The target is the alkaline shock family protein YloU from Actinomycetes.

Target sequence, possibly a single domain: MSTIDQRHAPVNTEPMRQAFAHEAVVAMEADGDIRALGAAITVALCGHWEHDPPCPLAPHHTAAERFGAKIRLRVLFATDPAAEADVRGRIEGALARTGLNGPDGVTTRWQVHSARPSPVREDEAEHAERLVQA

Starting nanobody, numbered sequentially along the chain: QVQLQESGGGLVQAGGSLRLSCAASGSSFSDNMVTWYRQAPGKQREWVATMFFGVLVKYASSVEGRFTLSRDNAKNTVYLQMNSLKPEDTAVYYCNLRDDISGYWGQGTQVTVSS

All structures and changes in binding described here are computed predictions, not measurements.

## Candidate 1: F52→I

Adding F52→I to the binder should make binding tighter. In CDR2, the phenylalanine lies against the target's helical residues A39, T42 and V43 and its loop residue W49. Isoleucine keeps only A39 and W49, while the binder's T50 also comes to rest on W49. A smaller side chain may let the neighboring surfaces fit together better. The edit enters the working design.

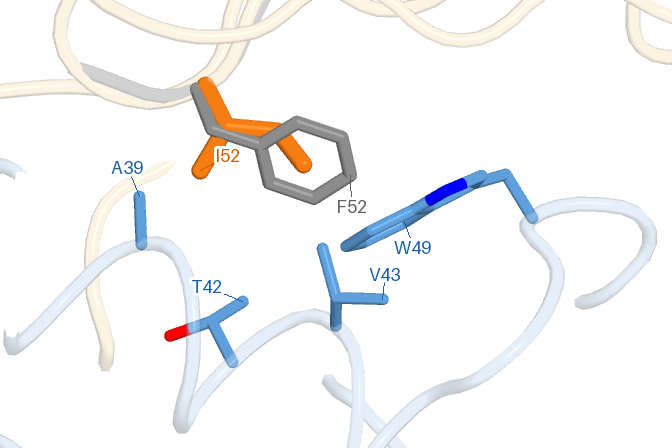
F52→I, with the old side chain in gray, the new one in orange, and target residues A39, T42, V43 and W49 in blue. Here and below, any dashes link polar atoms that lie close in one sampled model; the text counts only contacts that most of the models share.

## Candidate 2: D100→L

Relative to the working design, D100→L is likely to be very detrimental to binding. The CDR3 aspartate sits against the target's H61 and L131 and hydrogen-bonds to H127. Leucine touches H60 and H61 but gives up both L131 and the bond, and the binder's M33 parts from target T42. Nonpolar contact appears to be a poor substitute for the polar link. D100 stays.

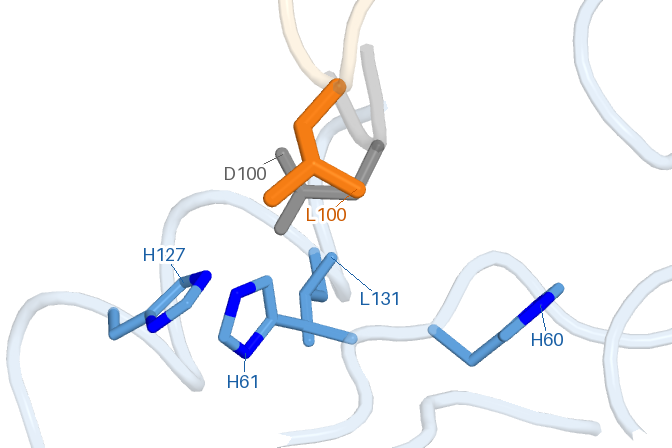
D100→L beside target residues H60, H61, H127 and L131.

## Candidate 3: D100→Y

D100→Y is predicted to weaken binding. Of the aspartate's three target partners, tyrosine retains just H61, and the contact between binder M33 and target T42 again disappears. Tyrosine can form hydrogen bonds, but makes none to H127 here, perhaps because its large ring puts the hydroxyl in an unsuitable place. The edit is dropped.

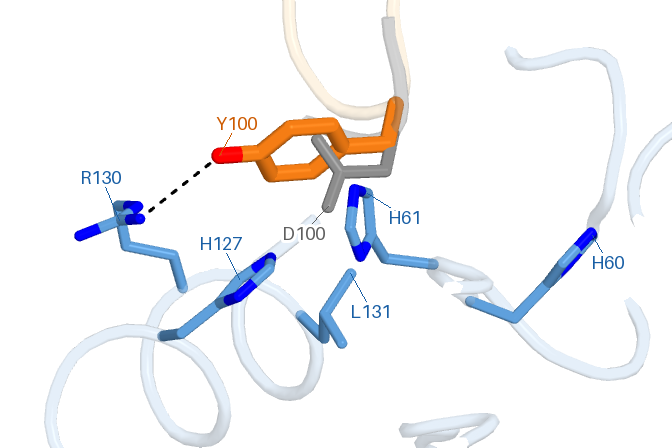
D100→Y with the target's H60, H61, H127, R130 and L131.

## Candidate 4: T50→D

In terms of predicted binding, T50→D makes the binder inferior to the working design. The CDR2 threonine rests on target W49. Aspartate instead hydrogen-bonds to H48 and the W49 backbone, and the binder's L56 and K58 also meet H48. However, binder I52 loses target W49, and binder M33 loses target T42. The new bonds probably do not repay the lost packing and the cost of taking a carboxylate out of water. T50 is retained.

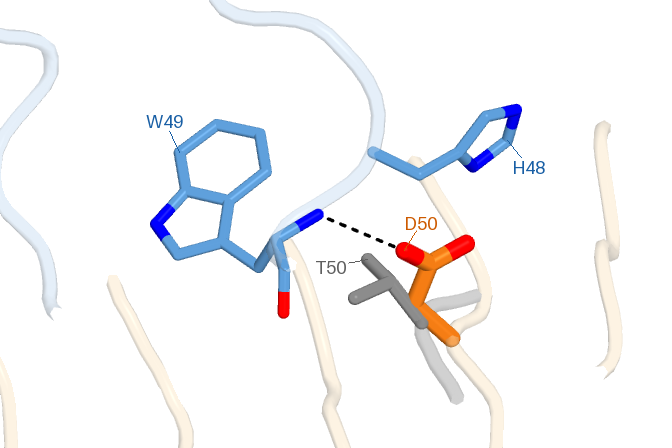
T50→D next to target residues H48 and W49.

## Candidate 5: I52→V

Introducing I52→V should leave binding about the same. Valine, one carbon smaller, preserves the contacts with target A39 and W49 and adds T42, while the binder's L56 picks up target V43. Both isoleucine and valine are nonpolar and branch near the backbone, and either seems to suit this CDR2 site. The working design keeps I52.

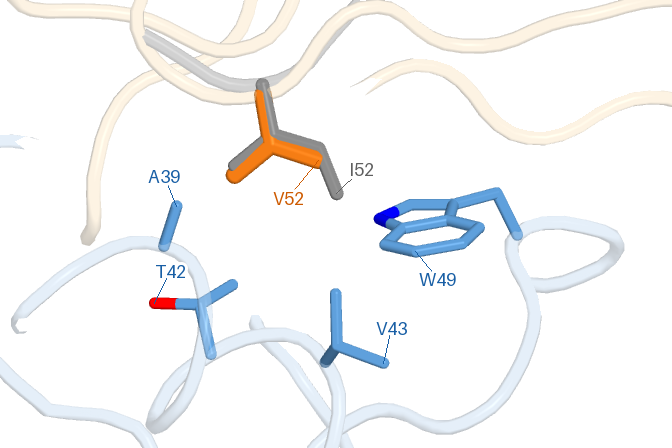
I52→V among target residues A39, T42, V43 and W49.

## Candidate 6: K58→E

K58→E is expected to be beneficial for binding the target. This CDR2 lysine leans on target V43. Glutamate holds that contact and adds a hydrogen bond to target W49. A carboxylate can accept a bond from the tryptophan's ring NH, which lysine's charged amine cannot do, and this plausibly accounts for the gain. E58 joins I52 in the working design.

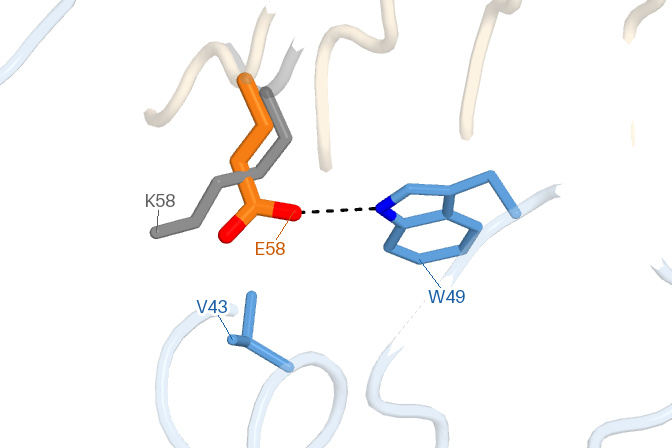
K58→E with target residues V43 and W49.

## Candidate 7: I101→V

I101→V has no appreciable effect on predicted binding. At this CDR3 position, either side chain reaches R130, L131 and A134 at the end of the target chain, so isoleucine's extra carbon seems dispensable. The salt bridge from the binder's framework residue R45 to target D52 disappears without an evident net cost. I101 remains.

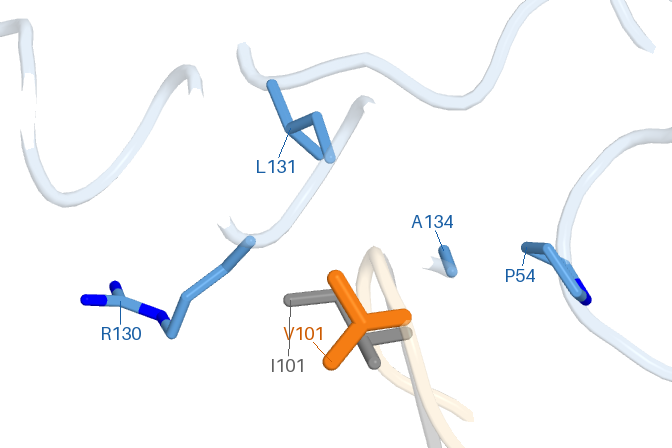
I101→V near the target's P54, R130, L131 and A134.

## Candidate 8: I52→F

For binding the target, the reversion I52→F is predicted to leave the binder far inferior to the working design. Isoleucine now touches target A39, T42 and W49, and phenylalanine adds V43. Binder R98 gains a contact with target W49 but loses its hydrogen bond to the H51 backbone. Binder E58 loses its bond to target W49, and binder F53 leaves target T42. The ring seems to win extra contact at its neighbors' expense, so I52 stays.

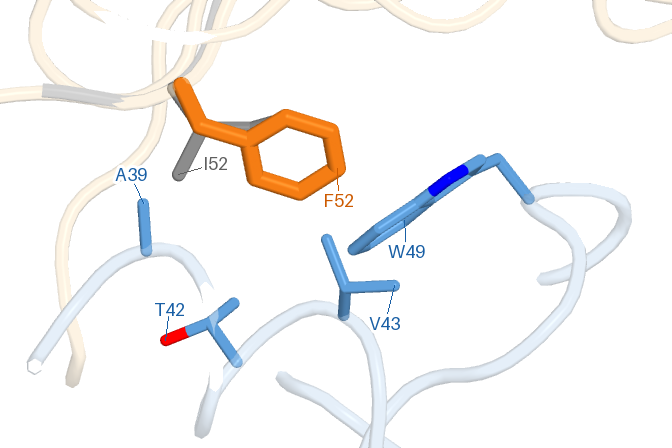
I52→F against target residues A39, T42, V43 and W49.

## Candidate 9: F53→N

Putting F53→N into the binder should make binding weaker. The CDR2 phenylalanine covers R35, G38, A39 and T42 on the target helix, where the small glycine and alanine presumably leave room for a ring. Asparagine bonds to the R35 backbone but otherwise meets only A39. The binder also loses D31's salt bridge to target R35, M33's contact with T42 and I101's with A134. One hydrogen bond apparently cannot replace that coverage, and F53 is kept.

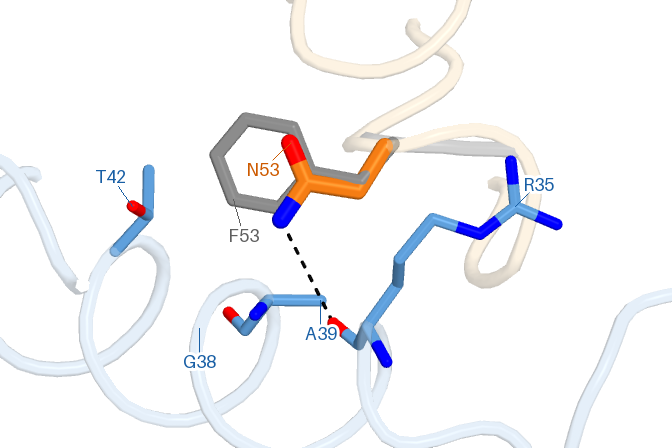
F53→N alongside target residues R35, G38, A39 and T42.

## Candidate 10: R98→L

Compared with the working design, R98→L is expected to be highly detrimental to binding. The CDR3 arginine lies along target P53 and hydrogen-bonds to the backbone of H51. Leucine touches only P54, and binder I101 slips away from target A134. This target loop seems to need the reach and hydrogen-bond donors that arginine has and leucine lacks. The edit is set aside.

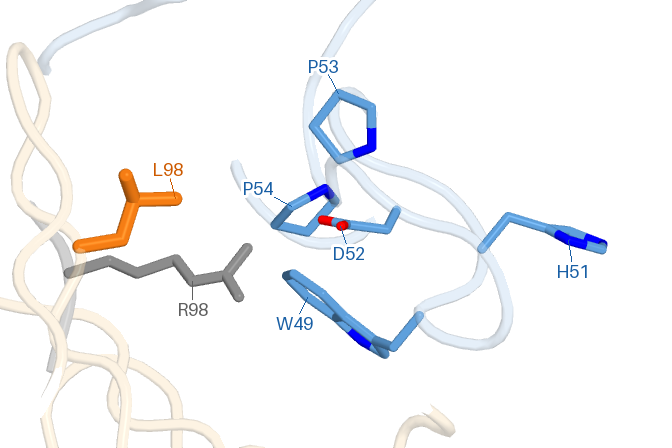
R98→L with the target's W49, H51, D52, P53 and P54.

## Candidate 11: V55→G

V55→G sharply weakens predicted binding. Valine in CDR2 sits against target D33 and R35, whereas glycine merely grazes G102 and P103. Target R35 loses its salt bridge to binder D31 and ends up near the like-charged binder R71, and binder M33 separates from target T42. Removing the side chain may both strip away packing and loosen the loop. V55 stays.

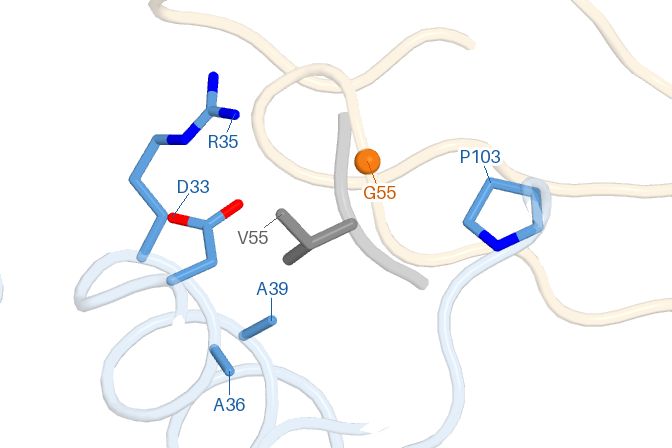
V55→G with target residues D33, R35, A36, A39 and P103.

## Candidate 12: D100→E

In modelled binding, D100→E puts the binder on par with the working design. Glutamate preserves the hydrogen bond to target H127 and the contact with L131, though not H61. Binder W47 also loses target E50, and binder F53 loses target T42. Set beside leucine and tyrosine, this suggests that a carboxylate able to reach H127 matters more than exact length. D100 is retained.

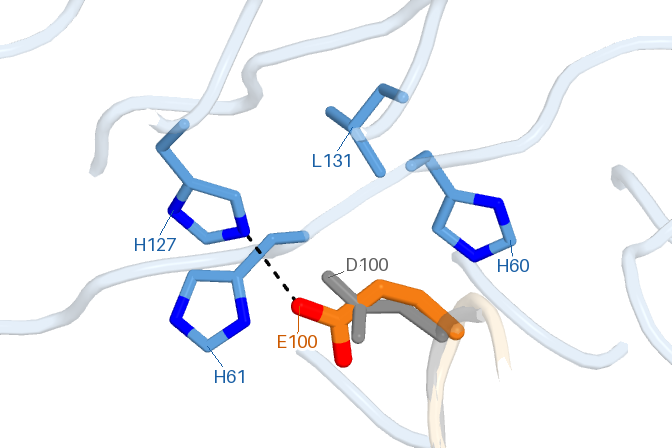
D100→E beside the target's H60, H61, H127 and L131.

## Candidate 13: L56→H

With L56→H added, the binder should bind more tightly. The CDR2 leucine contacts the target's A39 and L100. Histidine gives up A39, stays against L100 and hydrogen-bonds to the backbone of N101 in the same target strand. A ring that offers both packing and a polar bond probably suits this spot, and the gain comes despite the loss of the salt bridge between binder D31 and target R35. H56 is carried forward.

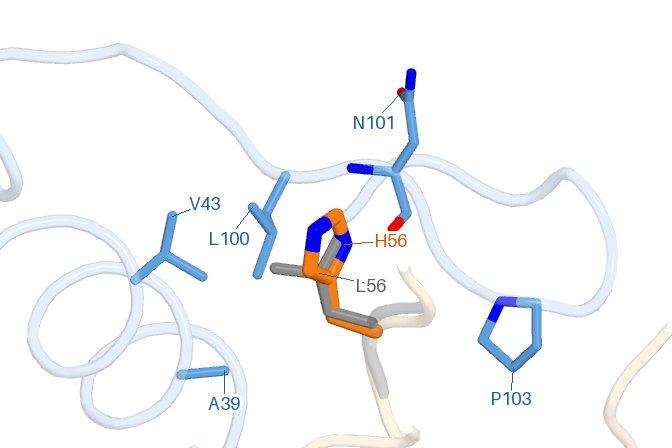
L56→H among target residues A39, V43, L100, N101 and P103.

## Candidate 14: F53→W

F53→W is predicted to be strongly detrimental to binding relative to the working design. Tryptophan keeps target A39 and T42 and even hydrogen-bonds to T42, but it abandons phenylalanine's contacts with R35 and G38. Binder S30 also stops resting against target R35. The larger ring probably cannot lie along the helix in the same way. F53 remains.

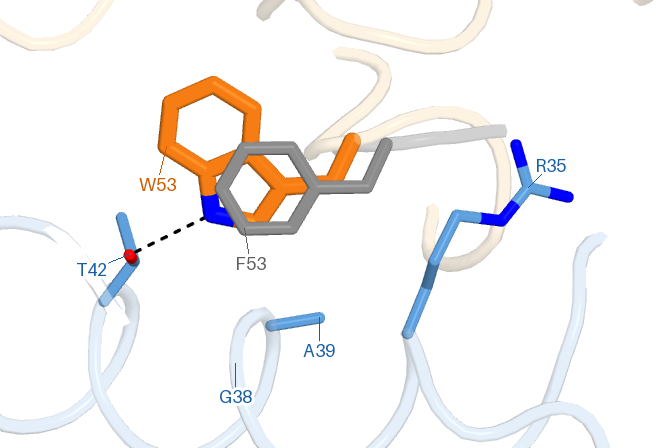
F53→W against the target's R35, G38, A39 and T42.

## Candidate 15: S30→L

S30→L has essentially no effect on computed binding. The CDR1 serine touches target R35 and hydrogen-bonds to it through the binder's backbone. With leucine the contact survives but the bond does not, while binder V55 gains target A36. These changes may offset one another, or may each matter little. The edit is not adopted.

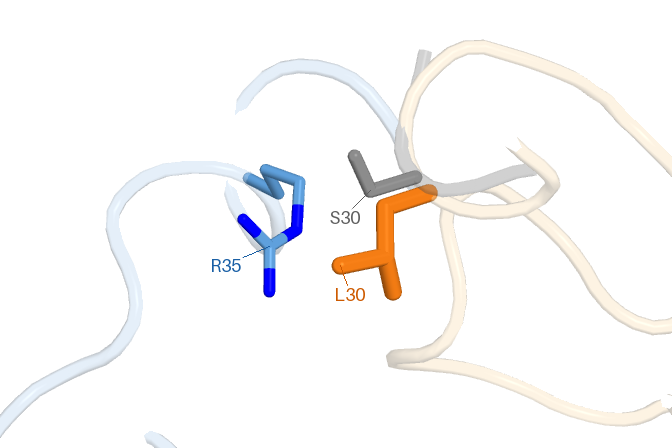
S30→L next to target residue R35.

## Candidate 16: I101→V

Now made alongside H56, I101→V is expected to leave binding level with that of the working design. Valine again matches isoleucine's contacts with target R130, L131 and A134, this time with no changes elsewhere. The repeat supports the view that either branched side chain serves here. I101 stays.

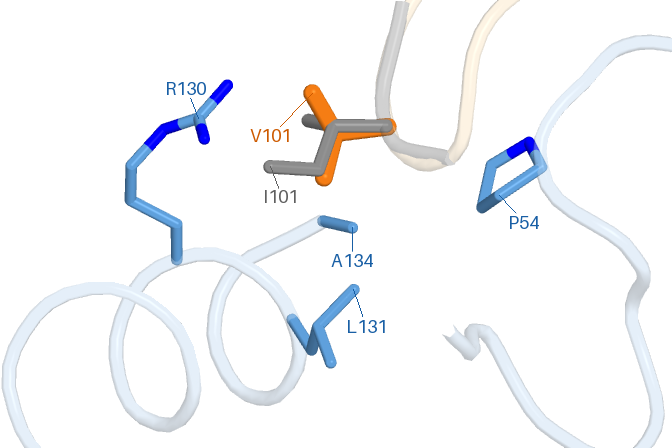
I101→V with target residues P54, R130, L131 and A134.

## Candidate 17: S102→N

Adding S102→N to the binder should make no real difference to binding. Serine and asparagine alike only brush target P53 from this CDR3 position, which seems too peripheral for an exchange of small polar residues to matter. S102 is kept.

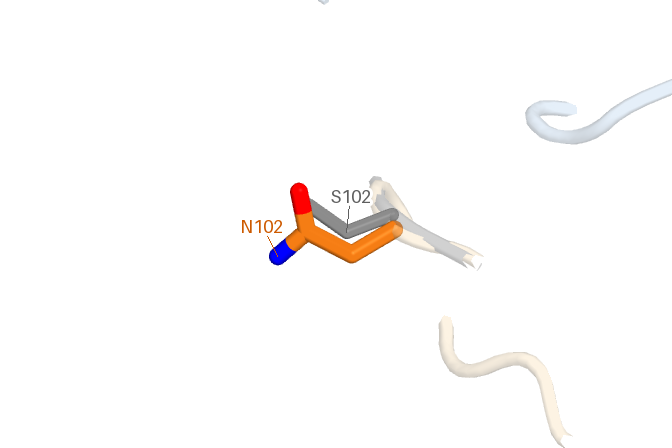
S102→N, with no target residue near enough to be drawn.

## The resulting design

The best design overall carries F52→I, L56→H and K58→E, all in CDR2. It is predicted to bind far better than the starting nanobody, and its interface is modelled with confidence.

Final sequence: QVQLQESGGGLVQAGGSLRLSCAASGSSFSDNMVTWYRQAPGKQREWVATMIFGVHVEYASSVEGRFTLSRDNAKNTVYLQMNSLKPEDTAVYYCNLRDDISGYWGQGTQVTVSS

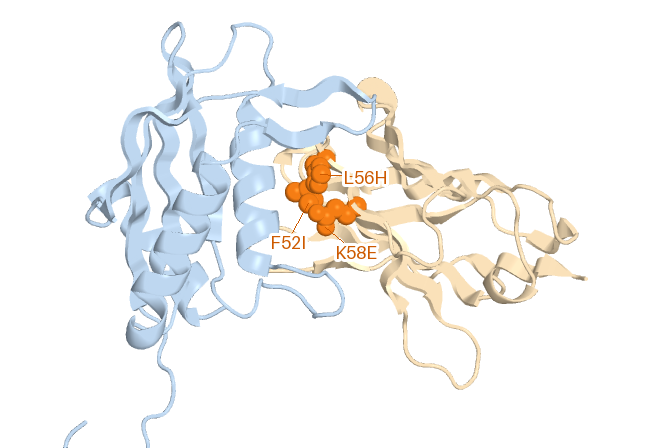
The whole final complex, with the target in pale blue, the binder in pale orange and the side chains that differ from the start as orange spheres.

## What the target wants from a binder

Along the target helix from R35 to V43, the predictions favor nonpolar CDR2 side chains of closely matched size. Binder position 52 does best with isoleucine or valine, position 53 prefers phenylalanine to asparagine or tryptophan, and position 55 strongly prefers valine to glycine.

Around that patch, they favor residues that both pack and hydrogen-bond. Binder H56 pairs with the backbone of target N101, and binder E58 with target W49. In CDR3, R98 reaches the backbone of target H51, and aspartate or glutamate at 100 engages target H127. Binder positions 30, 101 and 102 look more forgiving, although only one alternative is tested at each.

The predictions argue against excess bulk at binder positions 52 and 53, glycine at 55, leucine at 98, and leucine or tyrosine at 100. They also disfavor hydrogen bonds gained at the cost of packing on the target helix or W49, as with binder D50, N53 and W53. The favored new bonds, from H56 and E58, come with most of the surrounding packing intact.